Designing a nanobody against a C40 family peptidase

The target is a C40 family peptidase from Limnobacter: MTYWAIQYLNKPWVSGGVGPDAFDCWGFVRYIKRHHEGVELPVIAVDGNDPRAVLKAFRQHPELQRYEVLEKNPQPGDVVLMKHSKHPTHCGVWIDADGGGVLHCAQGSGVVFQTLHSLKATGWAGVLFYRLKPEFQKA

The starting nanobody, numbered sequentially rather than by an antibody scheme: QVQLQESGGGLVQPGGSLRLSCAASGDVSSILSMGWYRQSPGKQRELVATITRTDYIDHVYSVKGRFTISRENAKNAWYLQMNSLKPEDTGVYYCHAQLRGFGESWGQGTQVTVSS

Co-folded model of the target and the binder:
Amino acid sequence: MTYWAIQYLNKPWVSGGVGPDAFDCWGFVRYIKRHHEGVELPVIAVDGNDPRAVLKAFRQHPELQRYEVLEKNPQPGDVVLMKHSKHPTHCGVWIDADGGGVLHCAQGSGVVFQTLHSLKATGWAGVLFYRLKPEFQKA
Amino acid sequence: QVQLQESGGGLVQPGGSLRLSCAASGDVSSILSMGWYRQSPGKQRELVATITRTDYIDHVYSVKGRFTISRENAKNAWYLQMNSLKPEDTGVYYCHAQLRGFGESWGQGTQVTVSS
């Protein structure tokens, strides 16, 4: 209703989706950062049906040097990498709704919001937060 | 603080055109993205189109090719050109600013009615 993230809920997942009608996980993160923070994140040119390849390419991308990597104390706008085991397989954006959580677009469910508790309950073993260094947060 | 004021709504026949305008005042430099949203009777407000400060433009699929968002920096104004209007485009159209720091501002809305 008054919270800006509600407009995105239930938007469908599609491989290569860049919005505004449908997204894949990285396309959604890029859309949120662009429209809500004025930051253009890089296109990752890999098969969107292979989230490991997308997130591996992200972690090797030169712009990763622009991020501080954190295990706790997220802030709105942090990119969140999510993993079931050793390697991240999904991503989202941290937002301040309901005491904090991850807004993300997942295959099968579309755009959803989940707290850390909910993520753990649905099988996510861990998260890492990627925060743009202060000098890169201005548009 | 940013204030937004829409104008240009009205009654039009199917296939017709309208141009909506959104004038911004106040701290306009804080605007990162402008959007047009619409709310049809009995439905939730939905995005129609957006344009960023760097002129990155998106239109939702249902209006792509028919609607065009644009801006005029000298006037702090944004526009939605709506062509080939259909009855399902009927609703209240809102101008919406995404502001630095996850802020937002809404206009009051302007009625668009497409009917024969």

Every structure and every effect on binding here is a computed prediction, and none is measured.

1. Does F102L, in the binder's CDR3, tend to improve or spoil predicted binding? It tends to spoil it. Neither the starting design nor this candidate is placed reliably on the target, so contacts cannot say why trading a ring for a branched chain hurts.

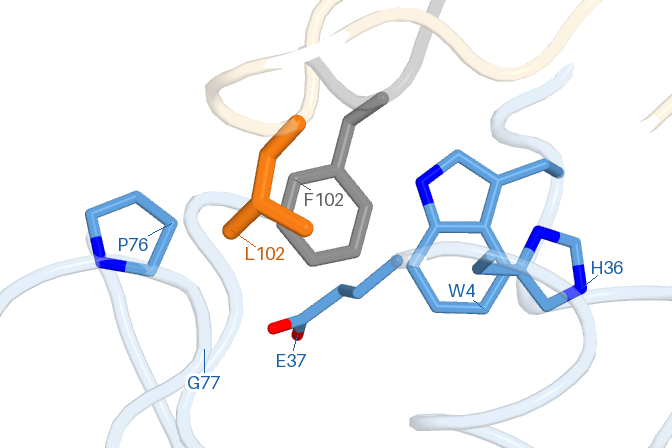
F102L beside target W4, H36, E37, P76 and G77, with the old side chain gray, the new one orange and target residues blue. These views use one predicted model apiece and draw its polar contacts as dashes; the text goes by what most predictions agree on, which may be fewer bonds.

2. Does T52P, in CDR2, make the binder stick better? No, modelled binding gets worse. Proline removes a hydroxyl and constrains the backbone, but with both binding modes uncertain, the cause is unknown.

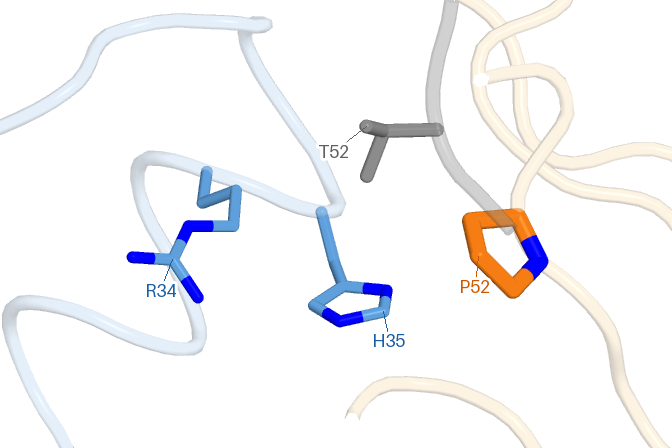
T52P beside target R34 and H35.

3. Is the Q98V candidate, changed in CDR3, worse at binding than the parent sequence? Yes, it is predicted to be worse. Valine gives up glutamine's hydrogen-bonding amide, though there is no dependable interface against which to judge that loss.

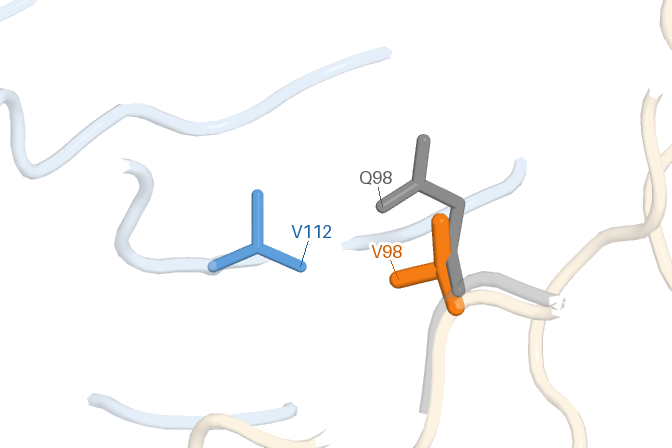
Q98V near target V112, with the parent superimposed on the candidate's pose.

4. Suppose S33H were present in CDR1. Would the nanobody become a poorer binder? Yes, a poorer one, by prediction. A bulky ring replaces a small hydroxyl side chain, and the docking remains too uncertain to explain the result.

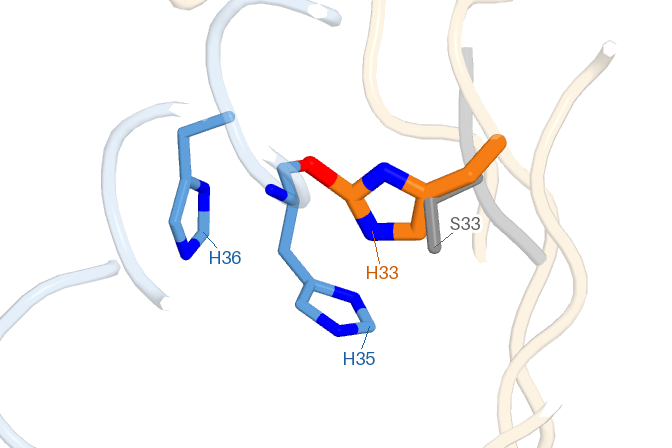
S33H beside target H35 and H36.

5. Is the computed effect of T50R, in CDR2, on affinity positive, negative or null? Negative. Arginine adds length and positive charge, but again there are no trustworthy contacts to interpret. The starting design remains the parent sequence.

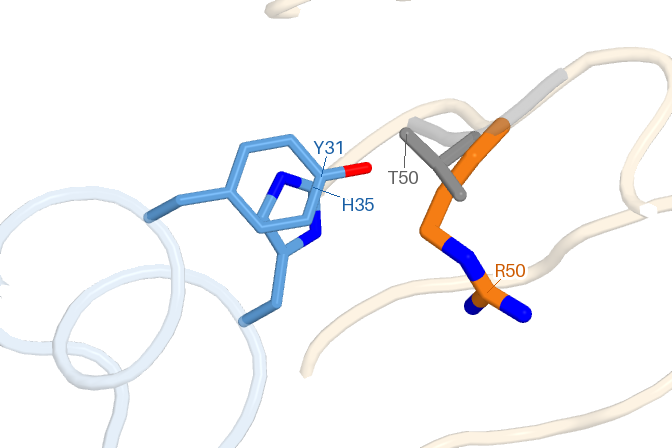
T50R beside target Y31 and H35.

6. What would you expect from L32I, in CDR1? Expect much stronger binding. Where the leucine version has no settled position, this candidate docks convincingly, with binder I32 against helical residues H36 and E37 of the target. Isoleucine is the same size as leucine but branches nearer the backbone, which may fit this surface or steady the loop. This candidate becomes the parent sequence.

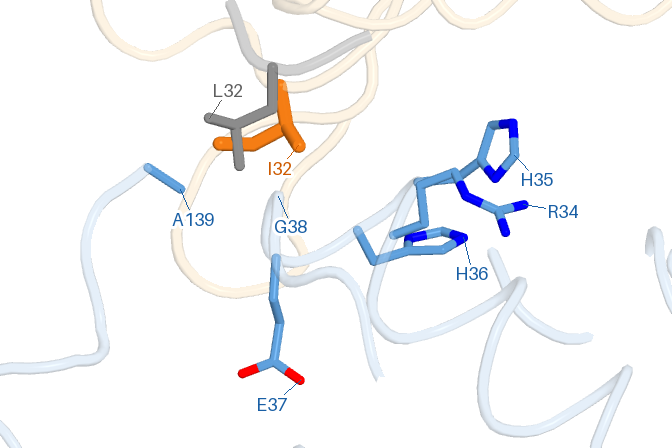
L32I beside target R34, H35, H36, E37 and G38.

7. Does S33A, in CDR1, tend to improve or spoil predicted binding? It spoils it badly. In the parent sequence, S33 rests against target H35 and hydrogen-bonds to its backbone. With alanine, the complex is no longer well defined. Only the hydroxyl has gone, which suggests that this hydrogen bond helps anchor the binder.

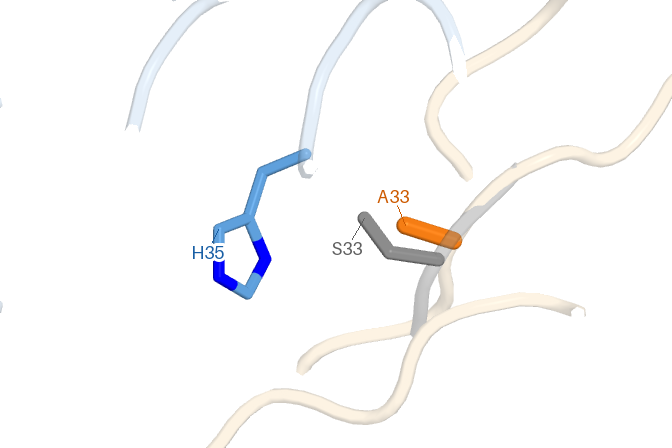
S33A beside target H35.

8. Does T52V, in CDR2, make the binder stick better? Yes, modelled binding improves greatly. Threonine and valine both lie against target R34 and H35, but a methyl in place of the hydroxyl may better suit the arginine's hydrocarbon stem and the histidine's ring. Proline, unhelpful earlier, lacks this branched shape.

The surrounding contacts also shift. Binder T54 now touches target G38 and hydrogen-bonds to E40, and binder H59 replaces Y56 against target R34. Binder T50 loses its hydrogen bond to target H35, and binder D58 leaves target P20. The gain may owe something to this rearrangement. T52V is carried forward.

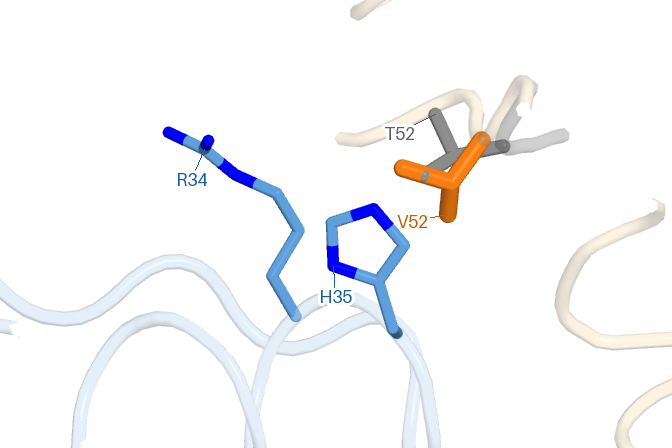
T52V beside target R34 and H35.

9. Is F102L, now made in this parent sequence, worse at binding? Yes, far worse in the prediction. Binder F102 sits among target W4, H36, E37, P76 and G77, and its backbone hydrogen-bonds to W4. The leucine candidate docks differently, with L102 against target A5, I6, L9 and A97. A flat aromatic ring seems to hold the original site better than leucine does.

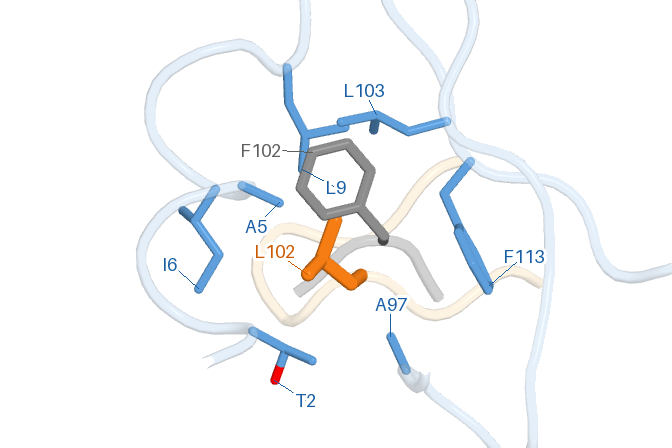
F102L near target A5, I6, L9 and A97, with the parent superimposed on the candidate's pose.

10. Suppose F102Y were present in CDR3. Would the nanobody become a poorer binder? No, it is predicted to be about as good as before. Tyrosine keeps phenylalanine's neighbours, also reaches the target's I32 and hydrogen-bonds to target E37. The backbone bond to target W4 disappears, as does binder R100's contact with target A139. The shared ring probably does most of the work, with the other changes roughly cancelling. The parent sequence keeps F102.

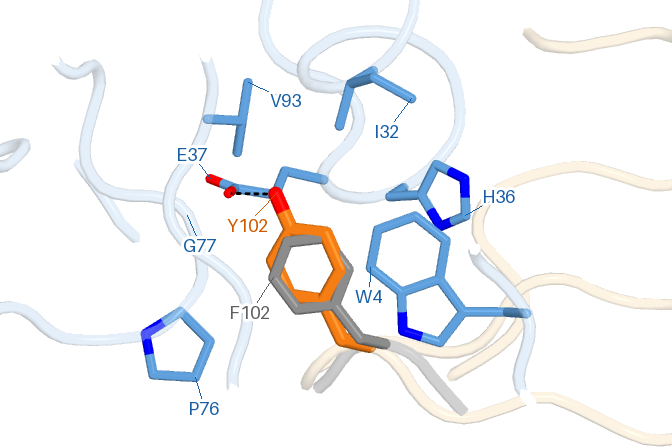
F102Y beside target W4, I32, H36, E37, P76 and G77.

11. Is the computed effect of F102N on affinity positive, negative or null? Strongly negative. With asparagine in place of the CDR3 ring, the binder has no reliable placement. A small polar amide is probably a poor substitute against target W4, H36 and P76, whose own rings offer broad surfaces for packing.

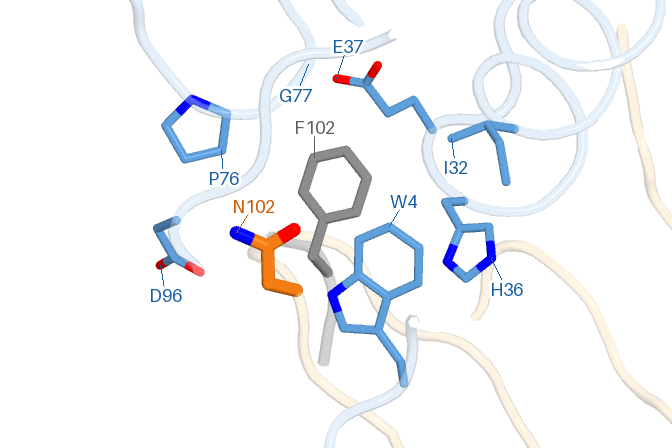
F102N near target W4, H36, E37, P76 and G77, with the candidate superimposed on the parent's pose.

12. What would you expect from I32L, in CDR1? Expect much weaker binding. Binder I32 lies against target H36 and E37, and restoring leucine leaves the docking uncertain again, even with V52 present. The preference holds in both directions, so shape appears to matter here beyond hydrophobicity alone.

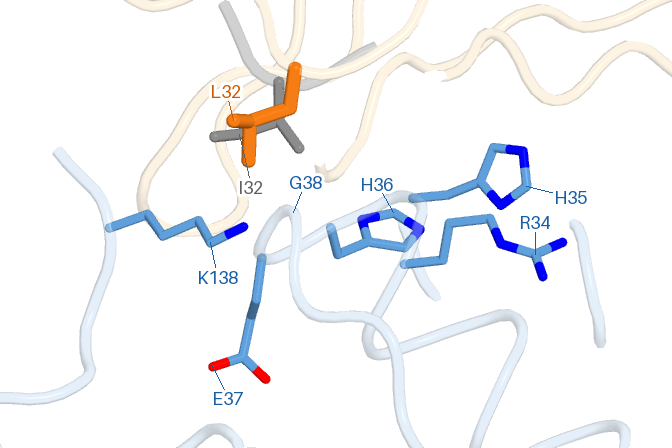
I32L beside target R34, H35, H36, E37 and G38.

13. Does F102I, in CDR3, tend to improve or spoil predicted binding? It spoils it severely. The binding mode changes, and residue 102 leaves the site around target W4 and H36 for target A5, I6, L9, A97 and F113. This resembles the leucine candidate in step 9 and supports the inference that a branched hydrophobic chain cannot match the ring.

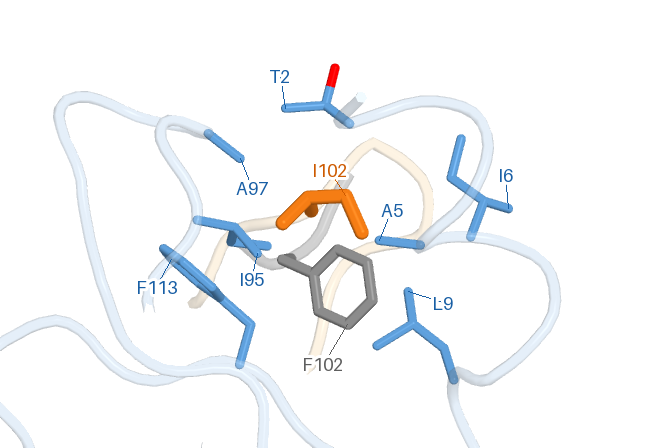
F102I near target A5, I6, L9, A97 and F113, with the parent superimposed on the candidate's pose.

14. Does Q98N, in CDR3, make the binder stick better? Yes, modelled binding improves. Glutamine touches target H36 and hydrogen-bonds to it. Asparagine, one carbon shorter, stays against H36 but bonds to the backbone of target H35 instead. The shorter amide may reach a better-placed partner with less flexibility to give up, whereas the valine tried earlier has no such side-chain bond to offer. Q98N joins the parent sequence.

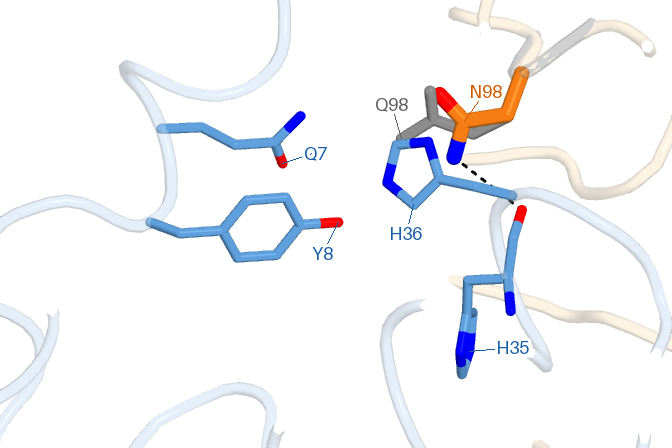
Q98N beside target Q7, Y8, H35 and H36.

15. Is the S33D candidate, changed in CDR1, worse at binding than the parent sequence? Yes, it is predicted to be far worse. Serine's hydrogen bond to the backbone of target H35 gives way to an unresolved interface. Aspartate is larger, charged and normally unable to donate a hydrogen bond. Together with alanine and histidine, it points to a need for a small hydroxyl side chain.

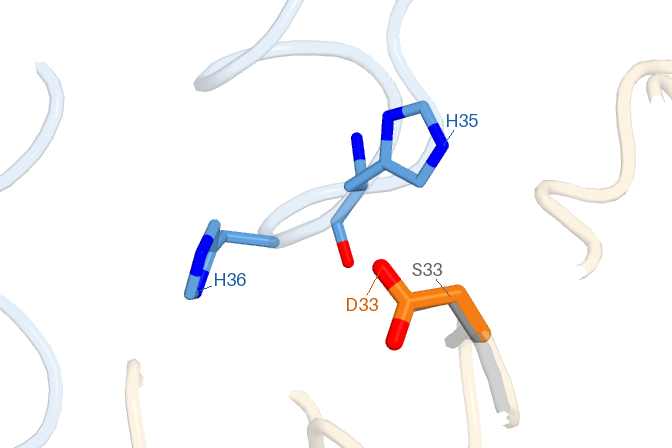
S33D near target H35 and H36, with the candidate superimposed on the parent's pose.

16. Suppose F102L were present alongside N98. Would the nanobody become a poorer binder? Yes, a poorer one is predicted, though the drop is smaller than in step 9. Leucine now stays against target W4, H36, E37 and P76, but loses phenylalanine's contact with G77. Its backbone hydrogen-bonds to W4, a bond the current parent lacks, and binder N98 gains one to target H36. These bonds apparently do not repay the loss of the ring, so F102 stays.

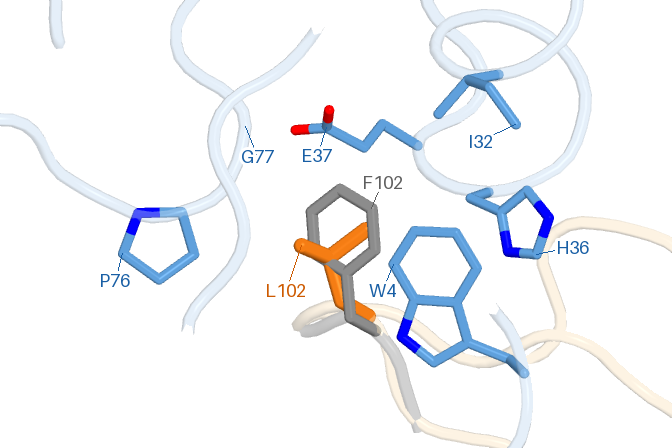
F102L beside target W4, I32, H36, E37, P76 and G77.

The best design carries L32I, T52V and Q98N, and is predicted to bind far better than the start, with a confidently modelled interface: QVQLQESGGGLVQPGGSLRLSCAASGDVSSIISMGWYRQSPGKQRELVATIVRTDYIDHVYSVKGRFTISRENAKNAWYLQMNSLKPEDTGVYYCHANLRGFGESWGQGTQVTVSS

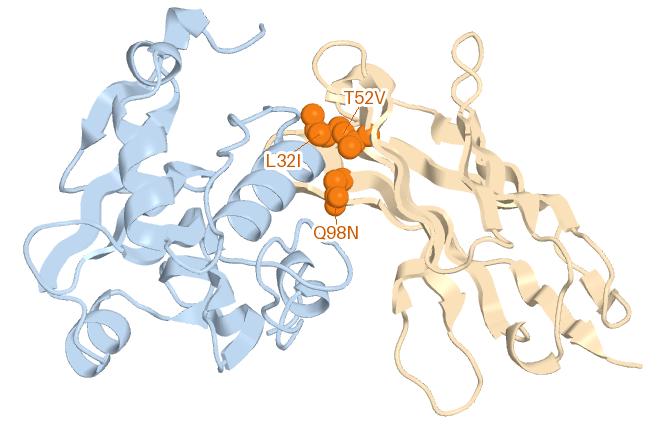
The whole final complex, with the target pale blue, the binder pale orange and side chains that differ from the start as orange spheres.

The predictions favor a binder that grips the target's helical stretch from R34 to E37 and the nearby W4. They favor isoleucine at binder position 32 against H36 and E37, and valine at 52 against R34 and H35. Serine at 33 and asparagine at 98 supply small polar groups that hydrogen-bond to the H35 backbone. Position 102 does best with an aromatic ring, phenylalanine or tyrosine, among W4, H36, E37, P76 and G77.

Other contacts surround this core, although no substitution tests them. Binder Y37 and T54 hydrogen-bond to target Q7 and E40 respectively, binder L47 and Y61 meet target P20, binder H59 meets target R34, and binder E104 meets target W4.

The predictions argue against leucine at binder position 32, against alanine, aspartate or histidine at 33, and against leucine, isoleucine or asparagine at 102. T50R, T52P and Q98V also fare worse, but like S33H they are tried only in a design whose docking is uncertain.